User: What stands out on this target, the glutaredoxin domain-containing protein from Dictyostelia, is the lone cysteine of its CGFS motif, the kind of active-site cysteine glutaredoxins are known for. I have a 73-residue minibinder meant to sit beside it, and I want to learn which substitutions help.
Target: MNRYLFKVGTQTTSFLLRSNNQVFRSFSTEKKSILETIDQQVKGNPLVLYMKGTPSAPQCGFSNTVVRILEAEGVGKYESHNVLENDELRDGIKKYGEWPTIPQVYIKGELVGGADIMLNLYKSGELSKMLQDAGIIKN
Starting binder: SVAAEVKRLQSRIIPLMLRVLVDARNARTARIRRRKRRTARRARRLLDRLERLATEPDDLAWIATNRRVLAAN

The two are predicted to dock like this:
Amino acid sequence: MNRYLFKVGTQTTSFLLRSNNQVFRSFSTEKKSILETIDQQVKGNPLVLYMKGTPSAPQCGFSNTVVRILEAEGVGKYESHNVLENDELRDGIKKYGEWPTIPQVYIKGELVGGADIMLNLYKSGELSKMLQDAGIIKN
Amino acid sequence: SVAAEVKRLQSRIIPLMLRVLVDARNARTARIRRRKRRTARRARRLLDRLERLATEPDDLAWIATNRRVLAAN
């Protein structure tokens, strides 16, 4: 039995080979997949918006609606990404979220939804509570 | 341009929609219910104007969504 088979039982060395550190570091340090990039963005920021345009210049009505909802809730600065500037990002975020449309709102690393879901959460008052619980707005 | 006018109308409509939703949740007095109806009528007039102008599928979908929200509130 070689080291690879024992490591598979622990799920630590599925790739394998020999110098796991050296091979993996070479690939990782030079490029990151778009999915890994998105994962770091949504987990590294309490609120992330993927949209068409920017918060100061939304390029579609659904993105504009989300920006205005966040403004109405008293949200200050937040991480936003304009998918019109990067086709890889635009396609990647739909795959990452398993959600076919833009905009997409992430709170504390979890997809909340797009414009329709944000409107419903705004109407019910649940969005205010989610933002407060995440420390994005004050109580 | 047509695209600029679409964006301008959307930016006018969105605050009205949000006010309708807030007033619908807080409709405890006749004054709040009356204000909601006035705000909804103004939003509908702007949606009607936008619909005569808009041709892009995303803009038409946006109009339909906001009409649905108004009808439910």
């Amino acid at each position: 039995m070689n080291r690879y088979l024992f490591k598979v039982g622990t799920q630590t060395t599925s790739f394998l080979l020999r110098s796991n550190n050296q091979v993996f570091r070479s690939f990782s340090t030079e490029k990151k997949s778009i999915l890994e990039t998105i994962d770091q963005q949504v987990k590294g920021n309490p609120l992330v918006l993927y949209m068409k345009g920017t918060p100061s210049a939304p390029q579609c009505g659904f993105s504009n609606t989300v920006v205005r909802i966040l403004e109405a809730e008293g949200v200050g600065k937040y991480e936003s990404h304009n998918v019109l500037e990067n086709d890889e990002l635009r396609d990647g975020i739909k795959k990452y979220g398993e959600w076919p449309t833009i905009p997409q709102v992430y709170i504390k690393g979890e997809l909340v939804g797009g414009a329709d879901i944000m409107l419903n959460l705004y109407k019910s008052g649940e969005l205010s509570k989610m933002l407060q619980d995440a420390g994005i707005i004050k109580n | 341009s047509v695209a600029a006018e679409v964006k301008r109308l959307q930016s006018r409509i969105i605050p009205l929609m949000l006010r309708v939703l807030v007033d619908a949740r807080n409709a405890r007095t006749a004054r709040i219910r009356r204000r909601k109806r006035r705000t909804a009528r103004r939003a509908r007039r702007l949606l009607d104007r936008l619909e005569r102008l808009a041709t892009e599928p995303d803009d038409l979908a946006w109009i339909a969504t906001n009409r649905r929200v108004l009808a439910a509130n």
How does the binder meet that site?

Advisor: The cysteine is C60, followed by G61 and F62. In the starting model, the binder's helix 3 covers this corner: W62 lies against the target's G61 and F62 and hydrogen-bonds to the target's T65, while D58 forms a salt bridge with K52. The binder's helix 1 runs along N64, R68, I69 and Y122, using S11, I14, L18, L21 and V22. All of this, structures and binding outcomes alike, is calculated, not measured, so whether any variant truly binds remains unknown.

User: Could L21Y, on helix 1, boost the binder's affinity for the target?

Advisor: No, it is predicted to reduce binding, and by a large margin. L21 rests on the target's Y122 and K123. In the variant the whole binder settles differently, and Y21 ends up against C60, G61 and F62. Tyrosine is bulkier and more polar than leucine, which may be why the original arrangement is lost. The starting design remains the best design so far.

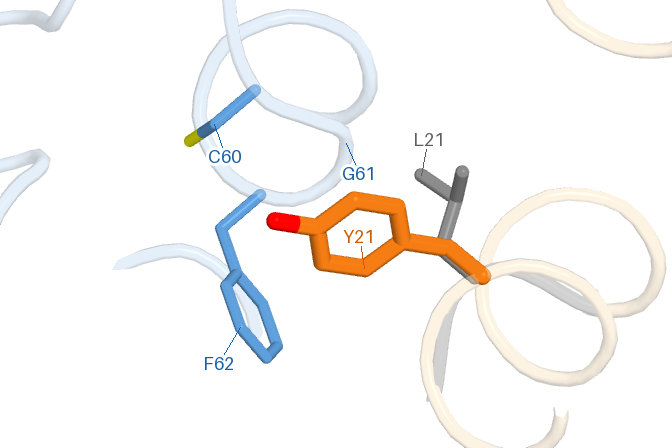
L21Y in close-up, with the old side chain in gray, the new one in orange and the target's C60, G61 and F62 in blue. Throughout, dashed lines are the polar contacts of just the one model drawn; the text follows the consensus of the predictions, so the two can differ.

User: Does the Q10T/L18T variant weaken or strengthen the binder's association with the target?

Advisor: It is predicted to weaken it greatly. Q10 only grazes C60, G61 and N64, whereas L18 lies snugly against R68, I69 and Y122. The model of the variant is too uncertain to read new contacts from. Threonine is smaller and more polar than leucine, so a poorer fit at position 18 is a reasonable inference, but the two substitutions aren't separated. Neither is kept.

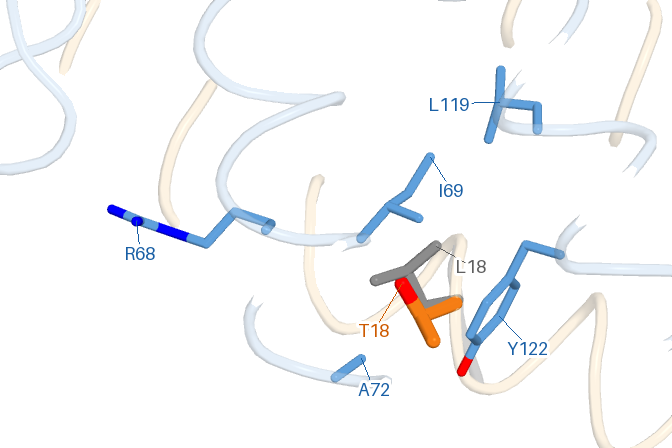
L18T laid onto the earlier design's pose, near the target's R68, I69, A72, L119 and Y122.

User: Is L18I/R25A something I'd regret ordering, binding-wise?

Advisor: Probably; predicted binding gets much worse. I18 still touches R68 and Y122 but loses I69, and the neighboring L21 loses Y122. R25 had been lightly in reach of K123, S124 and G125, and A25 has no lasting contact there. Isoleucine is as greasy as leucine but branched differently, so shape may matter at position 18. The pair leaves open which substitution does the harm, and both are dropped.

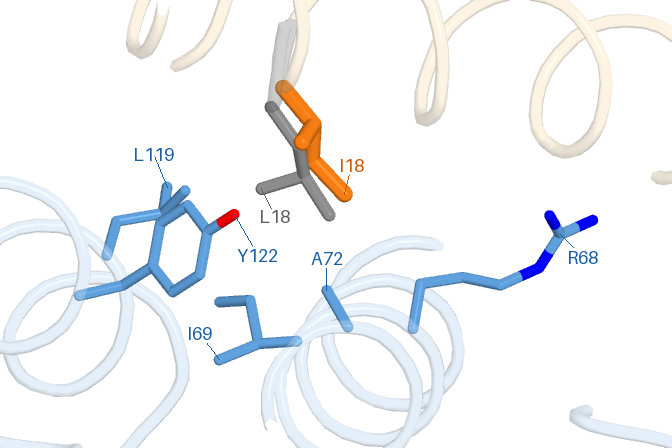
L18I in close-up, with the target's R68, I69, A72, L119 and Y122.

User: My supervisor wants this one checked: is the Q10E version a better binder than the best design so far?

Advisor: Yes, it's the better binder by prediction, and a plain improvement. The contacts don't explain it: E10 brushes C60, G61 and N64 just as Q10 did. What changes is the charge, since glutamate is negative and glutamine neutral, so the gain may come from charge and not from a new contact. E10 is carried forward.

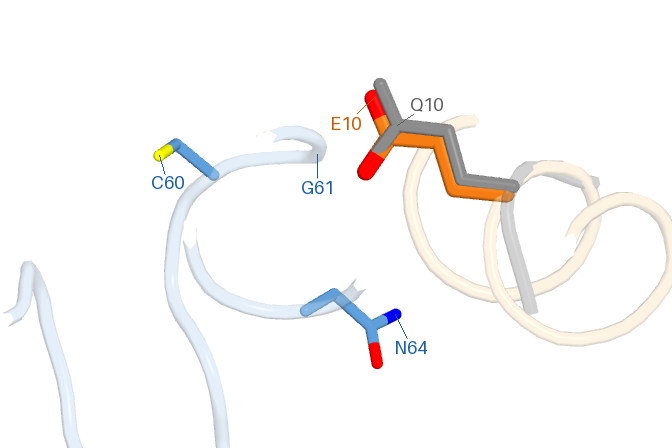
Q10E in close-up, beside the target's C60, G61 and N64.

User: Could P15D/W62M boost affinity?

Advisor: No, the prediction is that it lowers affinity, and heavily. D15 gains a salt bridge with R68, which P15 merely skimmed. On helix 3, M62 still covers the target's G61 and F62, but the hydrogen bonds that W62 made to the backbone of G61 and to the target's T65 are gone. Methionine's side chain is less suited to hydrogen bonding, so that loss plausibly outweighs the new salt bridge, though the pair is not tested apart. Both substitutions are left out.

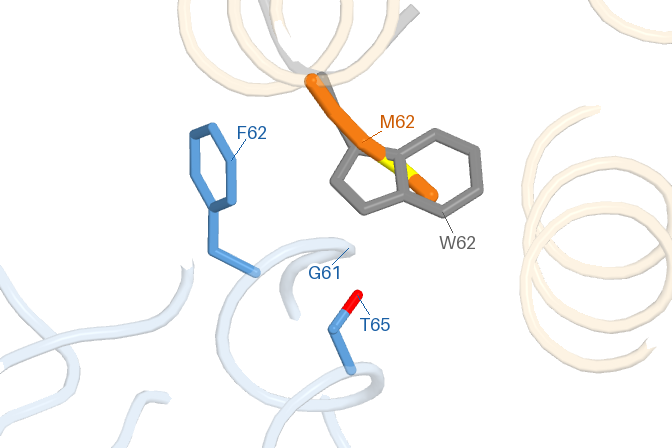
W62M in close-up, with the target's G61, F62 and T65.

User: Does L46A/A61E weaken or strengthen the association?

Advisor: It strengthens it, according to the prediction, by a plain step. Position 46, on helix 2, has no steady contact with the target before or after. On helix 3, E61 lies against F62 as A61 did. The listed contacts therefore don't account for the gain, and nothing here says which substitution brings it. Both A46 and E61 join the best design so far.

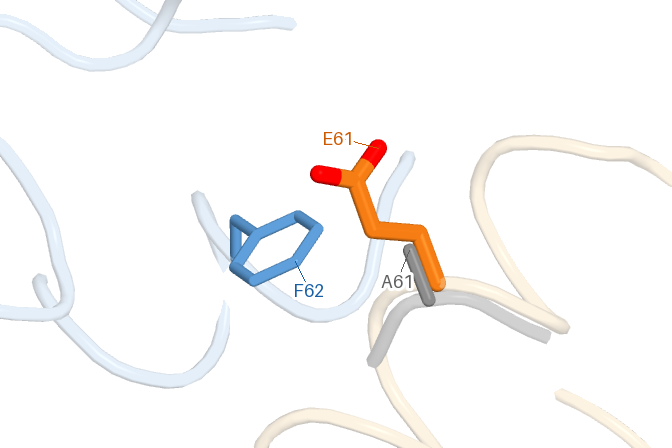
A61E in close-up, beside the target's F62.

User: Would I regret ordering P57E/D59M/T65L, all on helix 3?

Advisor: Probably; binding is predicted to get far worse. P57 and D59 had no steady contact with the target, while the binder's T65 rested on F62. The variant has no trustworthy pose, so its contacts can't be compared. Three changes close together, one adding a charge and another removing one, may upset this helix, but no single one can be blamed. None is adopted.

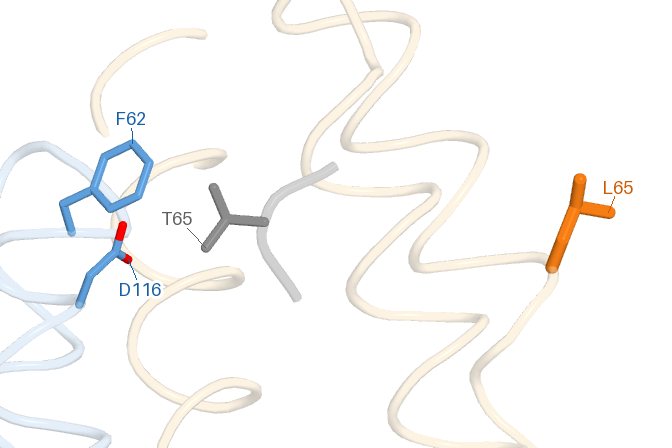
T65L laid onto the earlier design's pose, near the target's F62 and D116.

User: Next on my supervisor's list: is S11T/L21F/D58E a better binder than the best design so far?

Advisor: No, it's predicted to be a much poorer one. Some contacts even look richer: F21 reaches Y122 as well as L119 and K123, and E58 keeps the salt bridge with K52 while also touching C60 and F62. Against that, T11 keeps its hydrogen bond to N64 but loses the one its backbone made to R68, and V22 comes away from Y122. Phenylalanine's extra bulk may crowd V22 out, though the trio doesn't isolate that. All three are set aside.

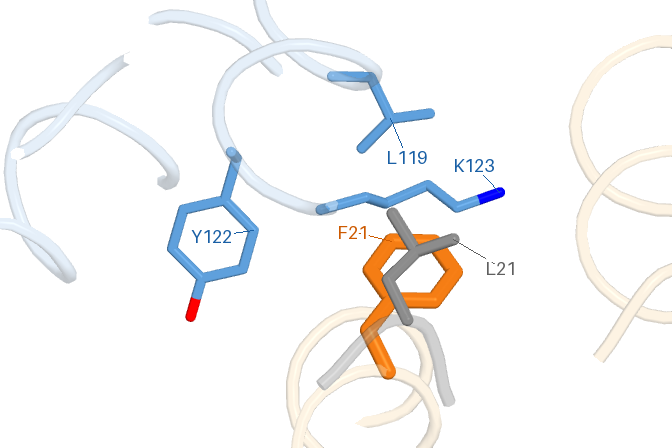
L21F in close-up, with the target's L119, Y122 and K123.

User: Could R25S alone boost affinity?

Advisor: No, affinity is predicted to stay level. R25 hydrogen-bonds to the backbone of K123, and S25 does the same. A small polar side chain seems able to do this job, which suggests the positive charge isn't essential here. With no predicted gain, the best design so far keeps R25.

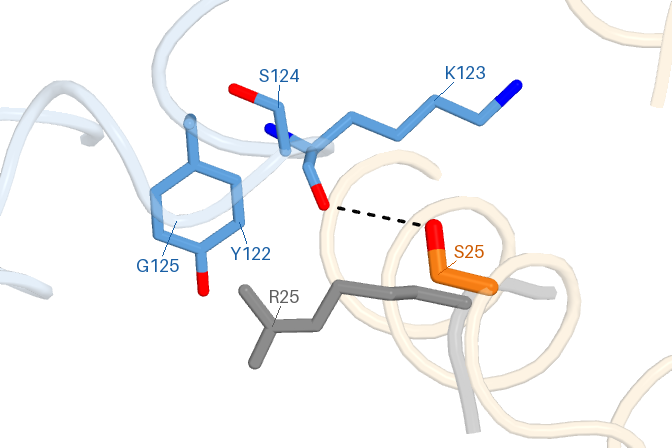
R25S in close-up, with the target's Y122, K123, S124 and G125.

User: Does S11N/D58E/T65L weaken or strengthen the association?

Advisor: It is predicted to strengthen it, plainly. N11 hydrogen-bonds to both N64 and R68. E58 holds the salt bridge with K52 and adds contact with C60 and F62. L65 spreads from F62 to D116 and L119, and L21 regains Y122. Leucine is larger and greasier than threonine, which fits the wider contact at position 65, but the three substitutions share the credit. All three are carried forward, so T65L and D58E cannot be harmful in every setting, despite the losing combinations they appeared in.

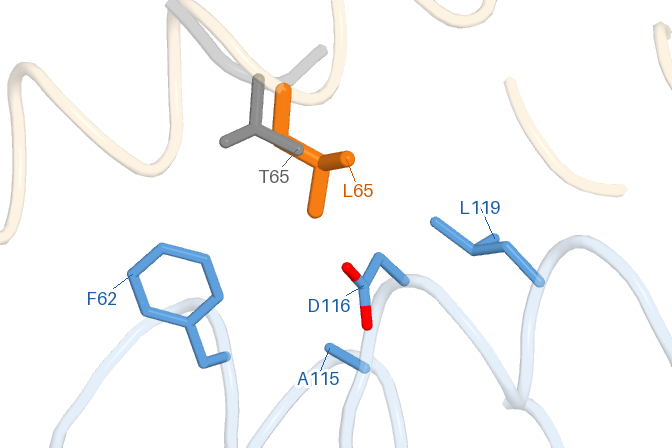
T65L in close-up, with the target's F62, A115, D116 and L119.

User: Is E10D something I'd regret ordering?

Advisor: Probably; predicted binding drops sharply. E10 only grazes C60, G61 and N64, and the variant gives no dependable pose to compare. Aspartate carries the same charge on a shorter side chain, so length appears to matter here as well as charge. E10 stays.

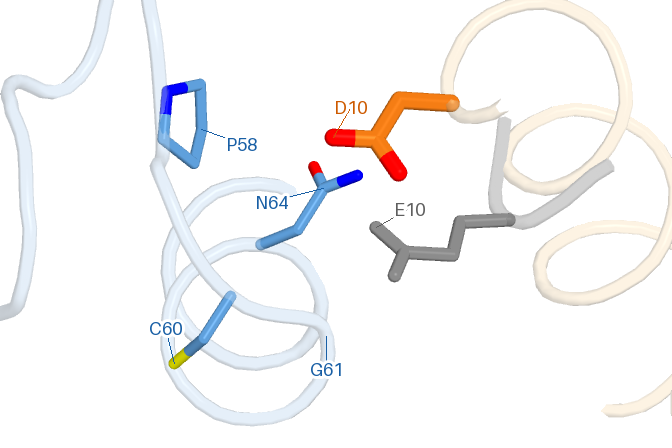
E10D laid onto the earlier design's pose, near the target's P58, C60, G61 and N64.

User: My supervisor also asks about N11D/L18D. Is it better than the best design so far?

Advisor: No, it's a far poorer binder by prediction. N11 had hydrogen bonds to N64 and R68, and L18 lay on R68, I69 and Y122. The variant's pose is too unsure to show what replaces them. A charged aspartate is a poor match for the greasy surface of I69, so L18D is the likelier culprit, but the pair doesn't prove it. Neither is kept.

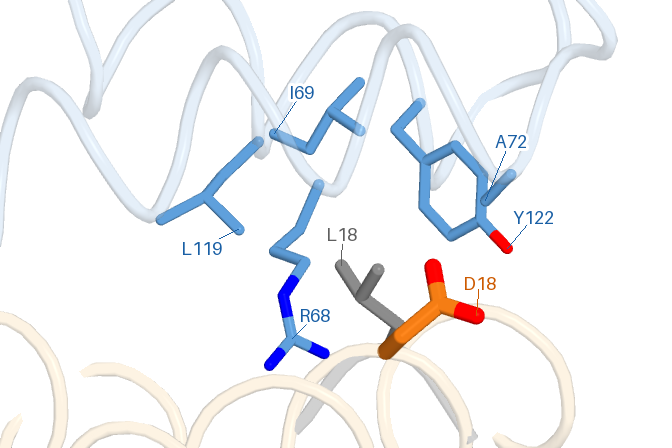
L18D laid onto the earlier design's pose, near the target's R68, I69, A72, L119 and Y122.

User: Could K7R/L21F boost affinity?

Advisor: No, it is expected to weaken binding, clearly though not drastically. R7 hydrogen-bonds to the backbone of Q59 where K7 used that of P58, and E10 now rests on the target's G61. F21 keeps L119, Y122 and K123, yet V22 again loses Y122, as in the earlier variant with L21F. The bulkier ring may be the cause both times, but neither variant tests it alone. K7 and L21 stay.

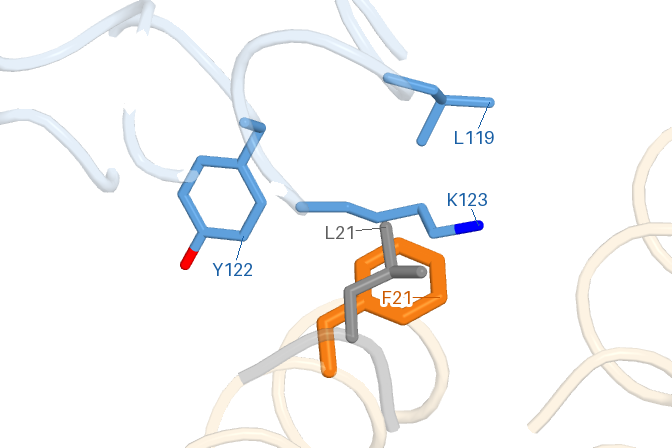
L21F in close-up in this variant, with the target's L119, Y122 and K123.

User: Does K7R/R25K/A72G weaken or strengthen the association?

Advisor: It does neither, by prediction. R7 again turns to the backbone of Q59, and E10 again gains the target's G61. K25 hydrogen-bonds to the backbone of S124 in place of Y122 and K123, and G72 skims K123 as A72 did. Lysine and arginine are both long and positive, which may be why swapping them costs little. The level result also makes K7R an unlikely main fault in the previous variant. The best design so far is unchanged.

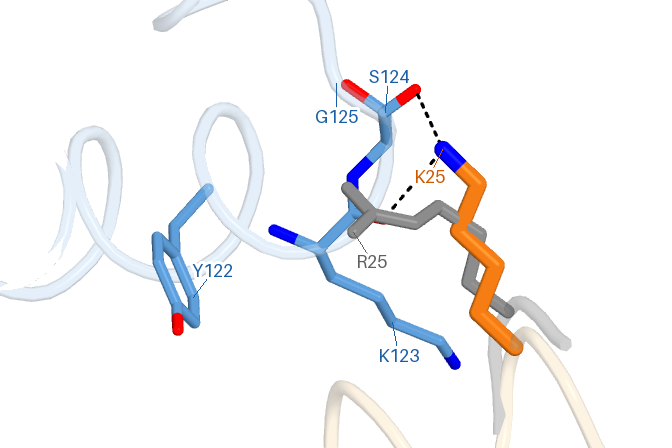
R25K in close-up, with the target's Y122, K123, S124 and G125.

User: Would N11E/E61L/N73Y be a regret?

Advisor: Probably; binding is predicted to get plainly worse. E11 keeps a hydrogen bond to N64 and gains a salt bridge with R68, and L61 still lies on F62. At the chain's end, Y73 keeps the hydrogen bond to K123 but not the closer packing N73 had. That is the only listed loss, and it seems small for the result, so the contacts explain it only in part. None of the three is adopted.

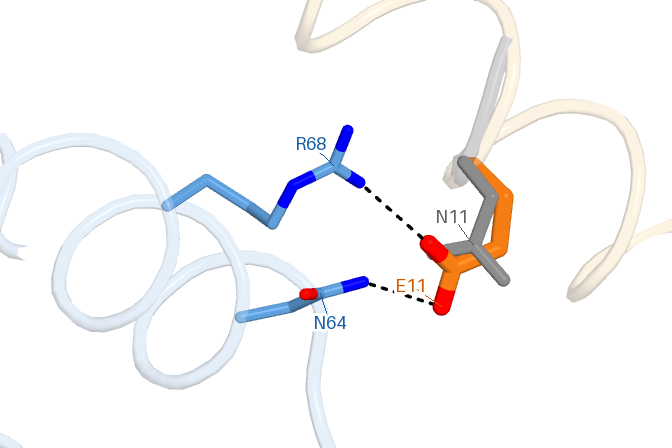
N11E in close-up, with the target's N64 and R68.

User: And for my supervisor: does N11D/E58D beat the best design so far?

Advisor: No, they're predicted to be on par. D11 hydrogen-bonds to N64 and forms a salt bridge with R68. D58 keeps the salt bridge with K52 but gives up C60 and F62, as a shorter side chain might. Since N11D is tolerated here, it is less likely to be what sank the variant with L18D. N11 and E58 stay.

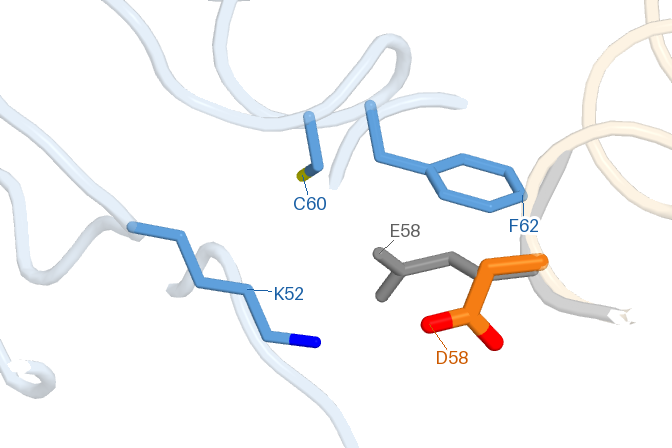
E58D in close-up, with the target's K52, C60 and F62.

User: Could E61G boost affinity?

Advisor: No, the prediction puts its binding level with the best design so far. E61 lies against F62, while the binder's G61 only just reaches it, and E58 gains some contact with K52. Glycine has no side chain to offer, so this position seems to contribute little through its own contact. E61 stays.

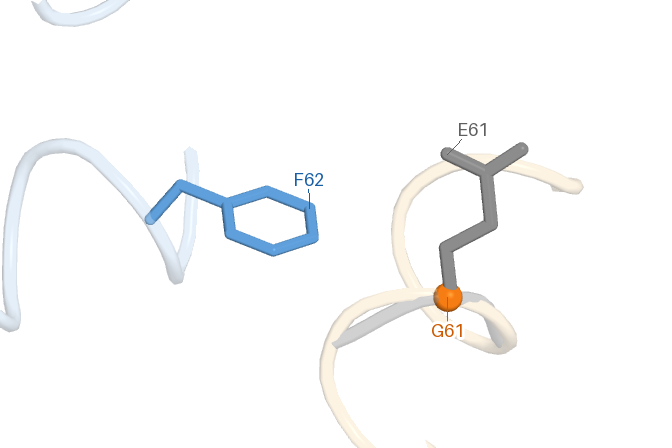
E61G in close-up, beside the target's F62.

User: Which design comes out best overall, and what does this target want from a binder?

Advisor: The best is the one carrying Q10E, S11N, L46A, D58E, A61E and T65L, and it is predicted to bind far better than the start.
Final binder: SVAAEVKRLENRIIPLMLRVLVDARNARTARIRRRKRRTARRARRALDRLERLATEPEDLEWIALNRRVLAAN

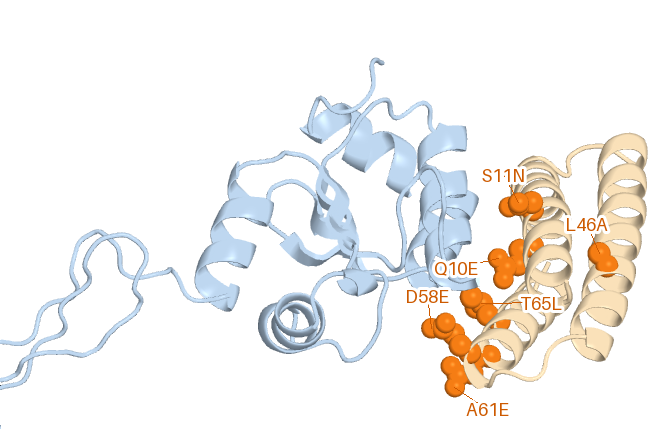
The whole final complex, with the target in pale blue, the binder in pale orange and the side chains that differ from the start as orange spheres.

On helix 1, the predictions favor leucine at 18, against R68, I69 and Y122: threonine, isoleucine and aspartate all fall in much weaker variants, though always with a partner substitution. Leucine also suits 21. Tyrosine alone is heavily penalized there, and phenylalanine appears only in losing combinations, so aromatic side chains look best avoided. Position 10 wants glutamate, as glutamine does less well and aspartate far worse. Position 11 calls for a polar side chain that reaches N64 and R68; asparagine serves, and aspartate seems tolerable. Positions 7 and 25 look forgiving: lysine or arginine at 7, and arginine, lysine or serine at 25, while alanine at 25 appears only in a losing pair.

On helix 3, an acid at 58 pairs with K52. Tryptophan at 62 is worth keeping for its hydrogen bonds and its cover of the target's G61 and F62, although methionine was tried only alongside P15D. Leucine at 65 gives broad greasy contact in the best design, but it also sits in one failed trio, so its own worth is unsettled. Position 61 tolerates even glycine. At 73, asparagine is the safer choice beside K123, since tyrosine appears only in a weaker trio.

The broader lesson is that extra contacts don't guarantee a better prediction: a new salt bridge with R68 never brought a gain, and the clear predicted gain from Q10E came with no new contact at all.